The target is a DNA-binding protein from Bacteroidales.

Target sequence: MDTLCYIREIYQAISEFEIFFHQKYGISLNEGMLLCSLKNGSLPAGEIAKKLNLSQSNTSKVLKSVESKKLVKRTLGEKDRRQIYYLLTSTGKNTIDNIKCEKENMPSLLKCLVENANNPKP

Starting minibinder: SNNLPDFSEEQEKLLEEVAEAMEEKMEKGEEFTLSYEEFKKLSPKARKQLLKVLRGEDEDGIMELFFMVIFGKNFGKVREEILKKEEEEEKQ

Here is the predicted structure of the unmutated complex.
């Protein structure tokens, strides 16, 4: 397989899944991933970026977006009250519950491409 | 509608050059990664575009997600190494 064709196929699969995801849930794929990162509790912005493996800049844009959509809210940490944590709202929790139900129907192609990219074997 | 993304000339050049850098790794079944030395071998146009992506200046974030998928667990290290060494180079 031509390496460029393979890489283009992965890009196309991600883009197609993003279009599907946005049409179904009304949020971007990055927004969905950020909400999922908060399913087990609140995190500060730096930990969210680390968990998503995204840049601080992109994470900040996504946080601003989901906050404006009232899917997350800010709170203070119990031990470090000067540090801002992000927490799912009830709307945010409902959104990721819907996404969890759909995960069983996630397109098989995108799932394979994600796994192959982490373990690239032709 | 069928709205598959059209690659810009800059994106196309970056994908071509990354594909060339990764070709040997693909044939050997090795993990995708990109060292700073490999980054420096990219054309100036491809380097500029990749830096934009790594800095989160990619407008829709899809190219950053793409490189996250391609590099997998190595993406964070690739980003940190390239951005750190580029910042050091710019100081000189």
């Amino acid at each position: 397989m031509d390496t460029l064709c393979y890489i283009r196929e992965i890009y196309q699969a991600i883009s197609e899944f993003e279009i599907f995801f946005h049409q179904k849930y009304g949020i971007s794929l990055n927004e969905g991933m950020l909400l999922c990162s908060l399913k087990n509790g609140s995190l500060p912005a730096g930990e969210i970026a680390k968990k998503l493996n995204l840049s601080q800049s992109n994470t900040s844009k996504v946080l601003k977006s989901v906050e404006s959509k009232k899917l997350v809210k800010r709170t203070l940490g119990e031990k470090d009250r000067r540090q801002i944590y992000y927490l799912l709202t009830s709307t945010g929790k409902n959104t990721i519950d819907n996404i969890k139900c759909e995960k069983e129907n996630m397109p098989s192609l995108l799932k394979c491409l994600v796994e192959n990219a982490n373990n690239p074997k032709p | 509608s069928n709205n598959l993304p059209d690659f810009s000339e800059e994106q196309e050049k970056l994908l071509e050059e990354v594909a060339e850098a990764m070709e040997e790794k693909m044939e050997k079944g090795e993990e995708f990664t990109l060292s700073y030395e490999e980054f420096k071998k990219l054309s100036p146009k491809a380097r500029k575009q990749l830096l934009k992506v790594l800095r989160g200046e990619d407008e829709d974030g899809i190219m950053e997600l793409f490189f996250m998928v391609i590099f997998g667990k190595n993406f964070g290290k690739v980003r940190e190494e390239i951005l750190k060494k580029e910042e050091e180079e710019e100081k000189q």

Every verdict on binding comes from a computed assessment of a predicted structure; nothing is measured.

Trial 1 makes M22I in binder helix 1, where Met22 has no steady target contact. The mutation is predicted to be strongly favorable and gives the new running best. Ile22 packs against target Thr3, while binder Met26, Phe32 and Ile70 gain contacts with target Thr3, Tyr6 and Ile7, respectively. The stiffer, branched side chain may seat this face against the target's N-terminal helix.

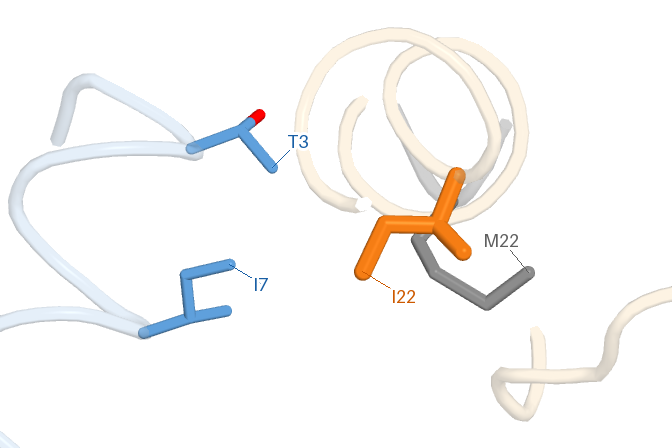
M22I beside target Thr3 and Ile7, with the old side chain gray, the new one orange and target residues blue. In every panel, a dashed line is a polar contact in that particular model; the text counts only contacts that most of the models share.

Trial 2 makes F66I in binder helix 4, where Phe66 lies against target Ile7, Ile10, Tyr11 and Ile14. In this variant, predicted recognition is far poorer. Ile66 keeps only Tyr11, and is probably too short to span the hydrophobic patch that the ring covers.

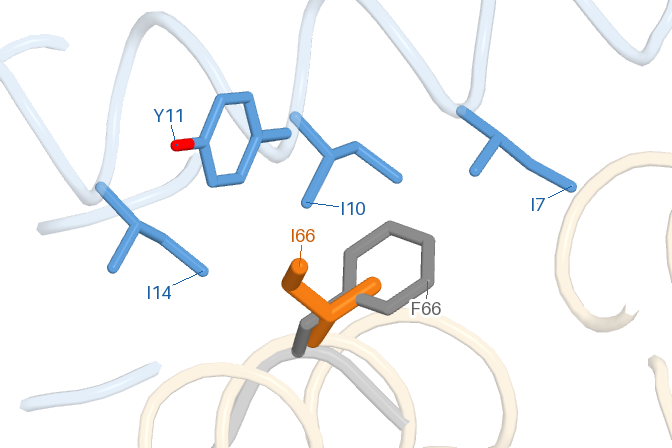
F66I with target Ile7, Ile10, Tyr11 and Ile14.

Trial 3 pairs L15F with L54F. Binder Leu15 rests on target Ile7, and Leu54 grazes target Ser55. The computed call is unfavorable. Phe15 meets target Tyr11 instead, Phe54 stays marginal, and binder Ala19 loses target Ile7. A ring may fit poorly at position 15, though neither mutation is tested alone.

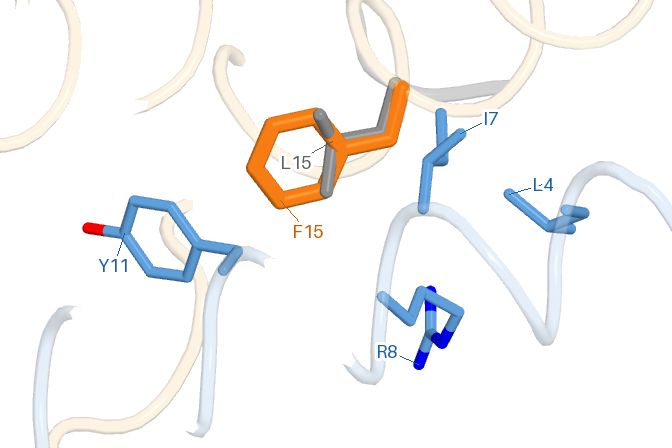
L15F with target Leu4, Ile7, Arg8 and Tyr11.

Trial 4 makes M68I in binder helix 4, where Met68 contacts target Asn53 and Leu54. Against the running best, predicted binding is weaker. Ile68 only brushes these two and target Leu52, suggesting that methionine's flexible length helps it reach this loop.

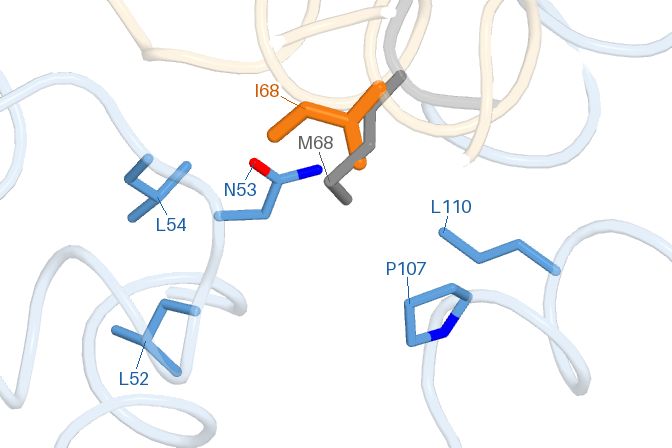
M68I with target Leu52, Asn53 and Leu54.

Trial 5 combines E16I and M63L. Binder Glu16 leans on target Leu4, and Met63 on target Tyr11. Bearing both, the binder is expected to bind less strongly. Both contacts persist, but binder Leu15 shifts from target Ile7 to Tyr11, and the backbone of binder Asp58 loses its hydrogen bond to target Lys61. Either mutation could be responsible.

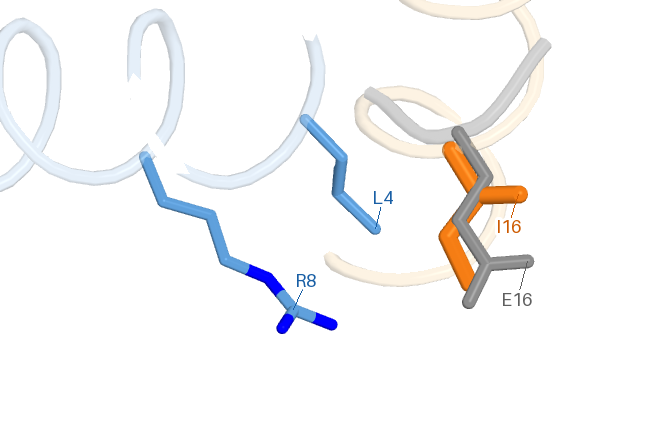
E16I with target Leu4 and Arg8.

Trial 6 makes I22V and E23L. Binder Ile22 sits against target Thr3, which Glu23 only skims. The pair is predicted to be strongly unfavorable. The model cannot place the binder reliably, so no new contacts can be read. Valine may be too short, or leucine may suit this polar spot badly.

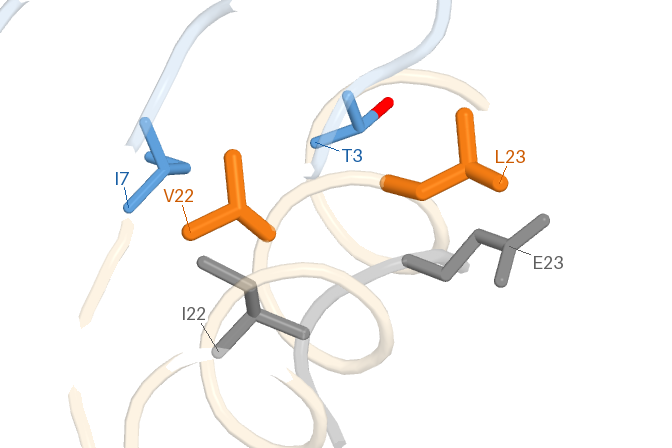
I22V and E23L with target Thr3 and Ile7.

Trial 7 joins E23A to M68R. Binder Glu23 lightly touches target Thr3, and Met68 lies along target Asn53 and Leu54. In this variant, modelled recognition is far poorer. No dependable arrangement of the complex emerges. A charge where methionine packs could be costly, but the loss of Glu23, shared with trial 6, is also a suspect.

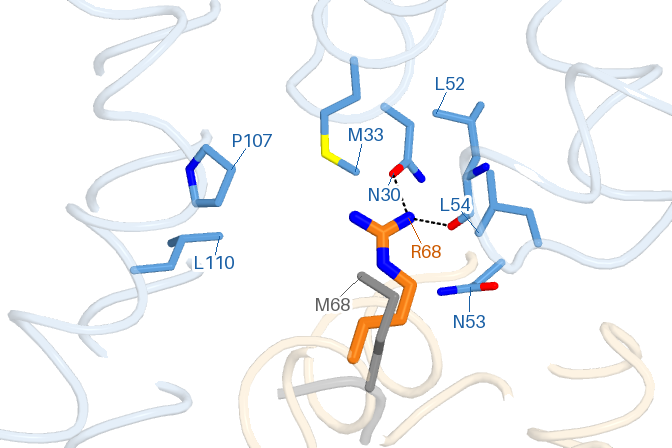
M68R with target Met33, Asn53, Leu54 and neighbors.

Trial 8 makes L4S and M63K. Binder Leu4, in the opening loop, grazes target Gln12 and Glu16, while Met63 rests on target Tyr11. The computed call is neutral, and the running best stands. Ser4 has no steady contact, and Lys63 still meets Tyr11, plausibly through the hydrocarbon part of its side chain.

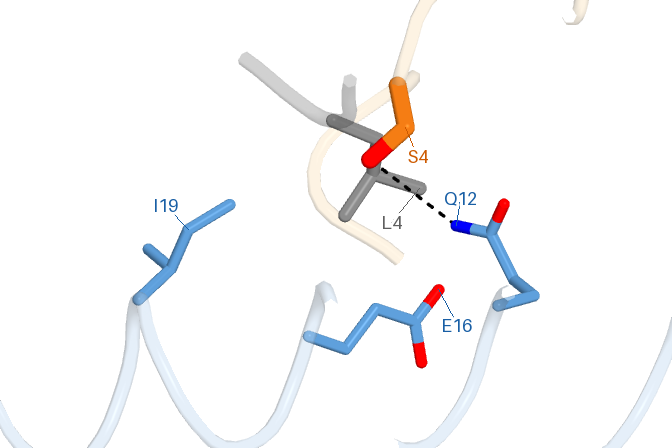
L4S with target Gln12, Glu16 and Ile19.

Trial 9 pairs Q11E with Y36F. Binder Gln11 just reaches target Tyr11, and Tyr36, in binder helix 2, has no steady target contact. Relative to the running best, predicted binding is much weaker. Neither new residue engages the target, and binder Met26 and Phe32 both lose target Tyr6. The added charge or missing hydroxyl may act indirectly, by shifting the binder's helices.

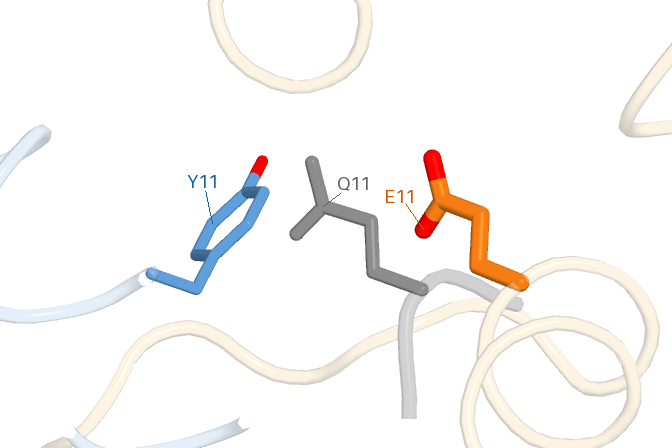
Q11E with target Tyr11.

Trial 10 makes M26K and I62H. Binder Met26 covers target Thr3 and Tyr6, and Ile62 meets target Tyr11 and Glu18. With these substitutions, the binder is expected to bind far less strongly. Lys26 keeps both partners, and His62 keeps Tyr11 and hydrogen-bonds to Glu18. However, binder Leu65 loses target Met33, and Phe66 loses target Ile14. The new bond apparently cannot repay the lost hydrophobic packing.

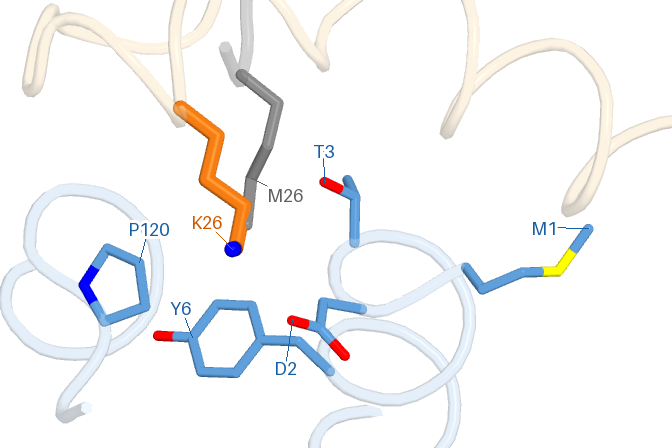
M26K with target Thr3, Tyr6 and neighbors.

Trial 11 combines L4V and F66Y. Binder Leu4 skims target Gln12 and Glu16, while Phe66 spans target Ile7, Ile10, Tyr11 and Ile14. The combination is predicted to be highly unfavorable. The binder's placement becomes uncertain. Since position 4 accepts serine in trial 8, the likelier cause is a hydroxyl forced into the nonpolar patch.

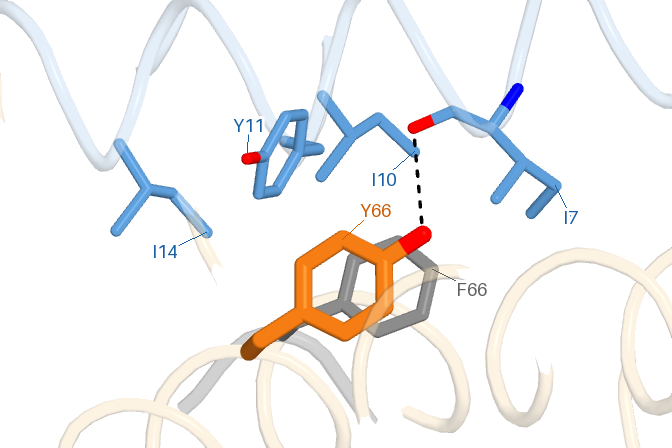
F66Y with target Ile7, Ile10, Tyr11 and Ile14.

Trial 12 makes L65Y in binder helix 4, where Leu65 nestles among target Leu29, Met33 and Leu110. Predicted recognition by this variant is much poorer. Tyr65 keeps Leu29 and Leu110 but trades Met33 for target Ile14. A large, polar-tipped ring probably fits this aliphatic site badly.

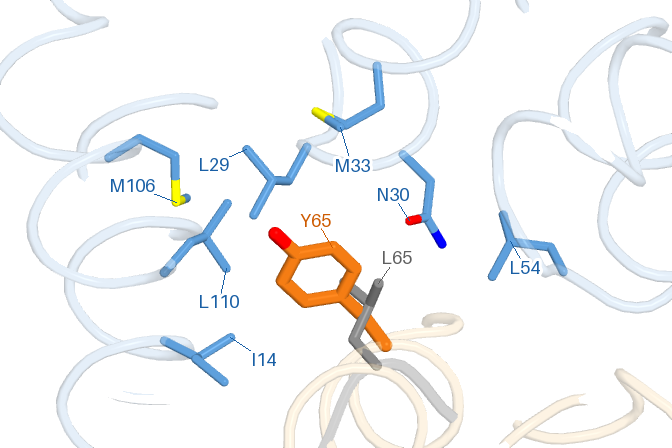
L65Y with target Ile14, Leu29, Met33 and Leu110.

Trial 13 makes R79Y in binder helix 5, where Arg79 brushes target Asn53, Leu54 and Ser55. The computed call is strongly unfavorable. Tyr79 presses on Ser55 and hydrogen-bonds to the backbone of target Gln56. In helix 1, however, binder Leu15, Glu16 and Met26 lose target Ile7, Leu4 and Thr3, respectively. The local gain may tilt the whole binder.

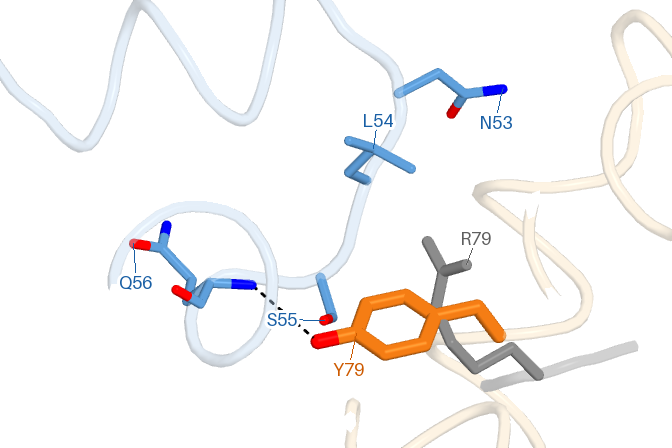
R79Y with target Asn53, Leu54, Ser55 and Gln56.

Trial 14 pairs A19Y with I62F. Binder Ala19 tucks against target Thr3, Leu4 and Ile7, and Ile62 contacts target Tyr11 and Glu18. Compared with the running best, modelled binding is far weaker. No trustworthy complex results. Tyrosine probably cannot fit where alanine approaches so closely, although Phe62 may contribute.

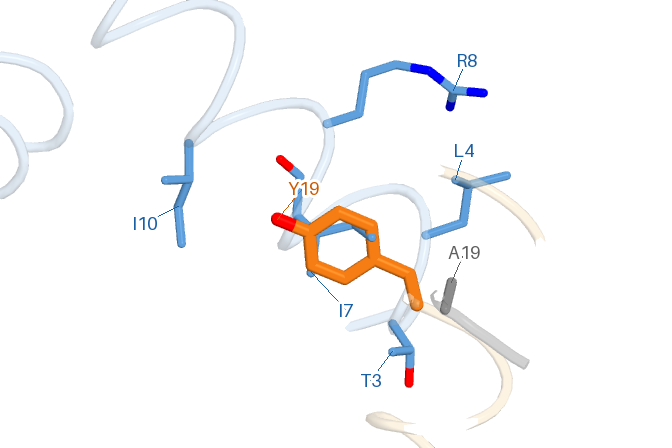
A19Y, laid onto the earlier design's pose, with target Thr3, Leu4 and Ile7.

Trial 15 makes F7L and E31P, both in binder loops. Phe7 lies on target Arg8 and Tyr11, and Glu31 has no steady target contact. Carrying both, the binder is predicted to bind more strongly and becomes the running best. Leu7 retains only Tyr11, and Pro31 stays off the interface. The contacts do not explain the gain; proline might stiffen its loop, but neither mutation is isolated.

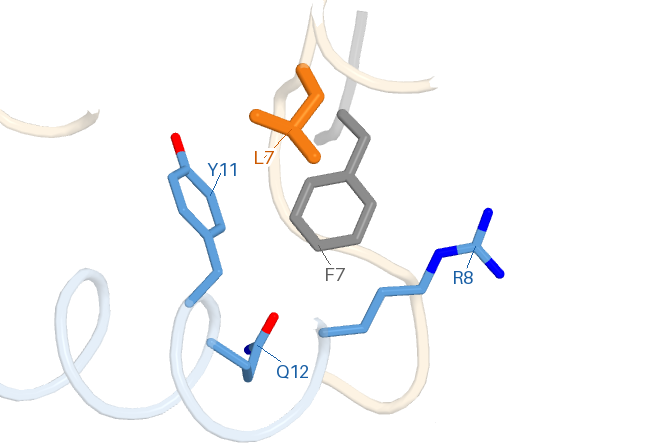
F7L with target Arg8, Tyr11 and Gln12.

Trial 16 makes F75T in binder helix 5, where Phe75 grazes target Asn53. The mutation is predicted to be unfavorable. Thr75 contacts Asn53 more fully, yet binder Phe32 loses target Tyr6, and Ile70 loses target Ile10. The cost seems indirect, perhaps because β-branched threonine sits poorly in a helix.

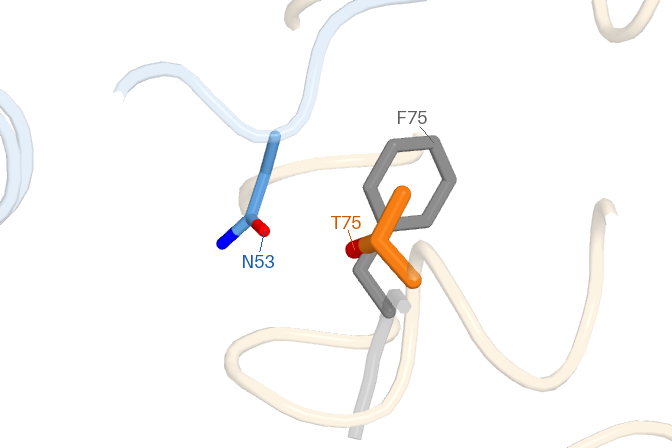
F75T with target Asn53.

Trial 17 combines E64F and F75N. Binder Glu64 lies against target Leu54 and Ser55 and hydrogen-bonds to Ser55 and Asn58, while Phe75 skims target Asn53. In this variant, predicted recognition is about intact, and the running best stays. Phe64 meets Asn53, and Asn75 has no steady contact. New hydrogen bonds from the backbone of binder Gly56 to target Ser55 may offset those lost with the glutamate.

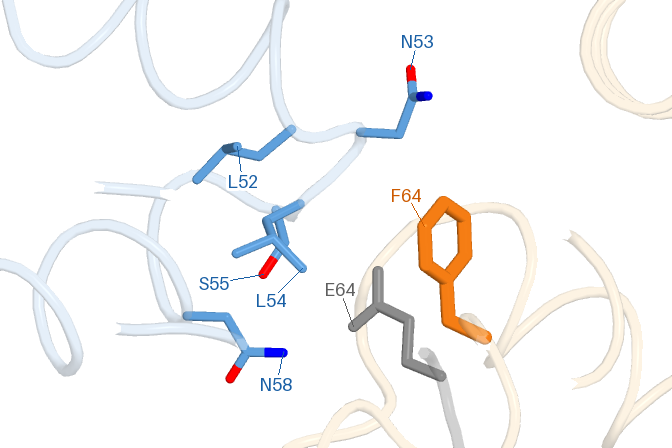
E64F with target Asn53, Leu54, Ser55 and Asn58.

Trial 18 makes R55H and I70L. Arg55, in binder helix 3, brushes target Ser55 and Ser57, and Ile70, in helix 4, rests on target Ile7 and Ile10. The computed call is favorable, and both are kept. His55 remains marginal, and Leu70 keeps only Ile7, so the contacts offer no clear explanation. Leucine's greater helix preference might help, as might removing a positive charge.

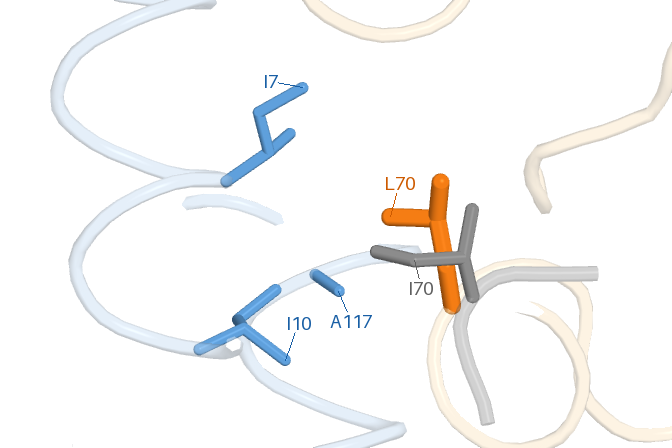
I70L with target Ile7, Ile10 and Ala117.

The best design overall carries F7L, M22I, E31P, R55H and I70L. It is predicted to bind far better than the start, with a confidently modelled interface.

Final sequence: SNNLPDLSEEQEKLLEEVAEAIEEKMEKGEPFTLSYEEFKKLSPKARKQLLKVLHGEDEDGIMELFFMVLFGKNFGKVREEILKKEEEEEKQ

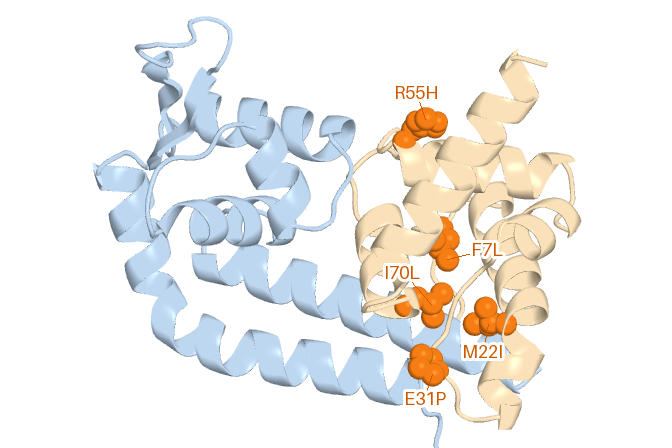
The final complex, with the target pale blue, the binder pale orange and side chains changed from the start as orange spheres.

The predictions favor closely fitted hydrophobic side chains on binder helices 1 and 4. Along the target's N-terminal helix, they favor isoleucine at binder position 22 and phenylalanine at 66. Paired mutations suggest also keeping Ala19 small and Leu15, Met26, Ile62 and Leu70 nonpolar and nonaromatic. Binder Leu65 suits the site at target Leu29 and Met33, and flexible Met68 reaches target Asn53 and Leu54.

Polar contacts border this core. Binder Glu12 and Glu16 form salt bridges with target Arg8, and Glu64 hydrogen-bonds to target Ser55 and Asn58, though it can be replaced alongside F75N. Binder positions 4 and 63 appear to allow some polarity.

The predictions disfavor shorter side chains at binder positions 66 and 68, tyrosine at 65 or 79, threonine at 75, and probably added bulk or polarity in the core. A new hydrogen bond is not expected to help when it costs packing elsewhere.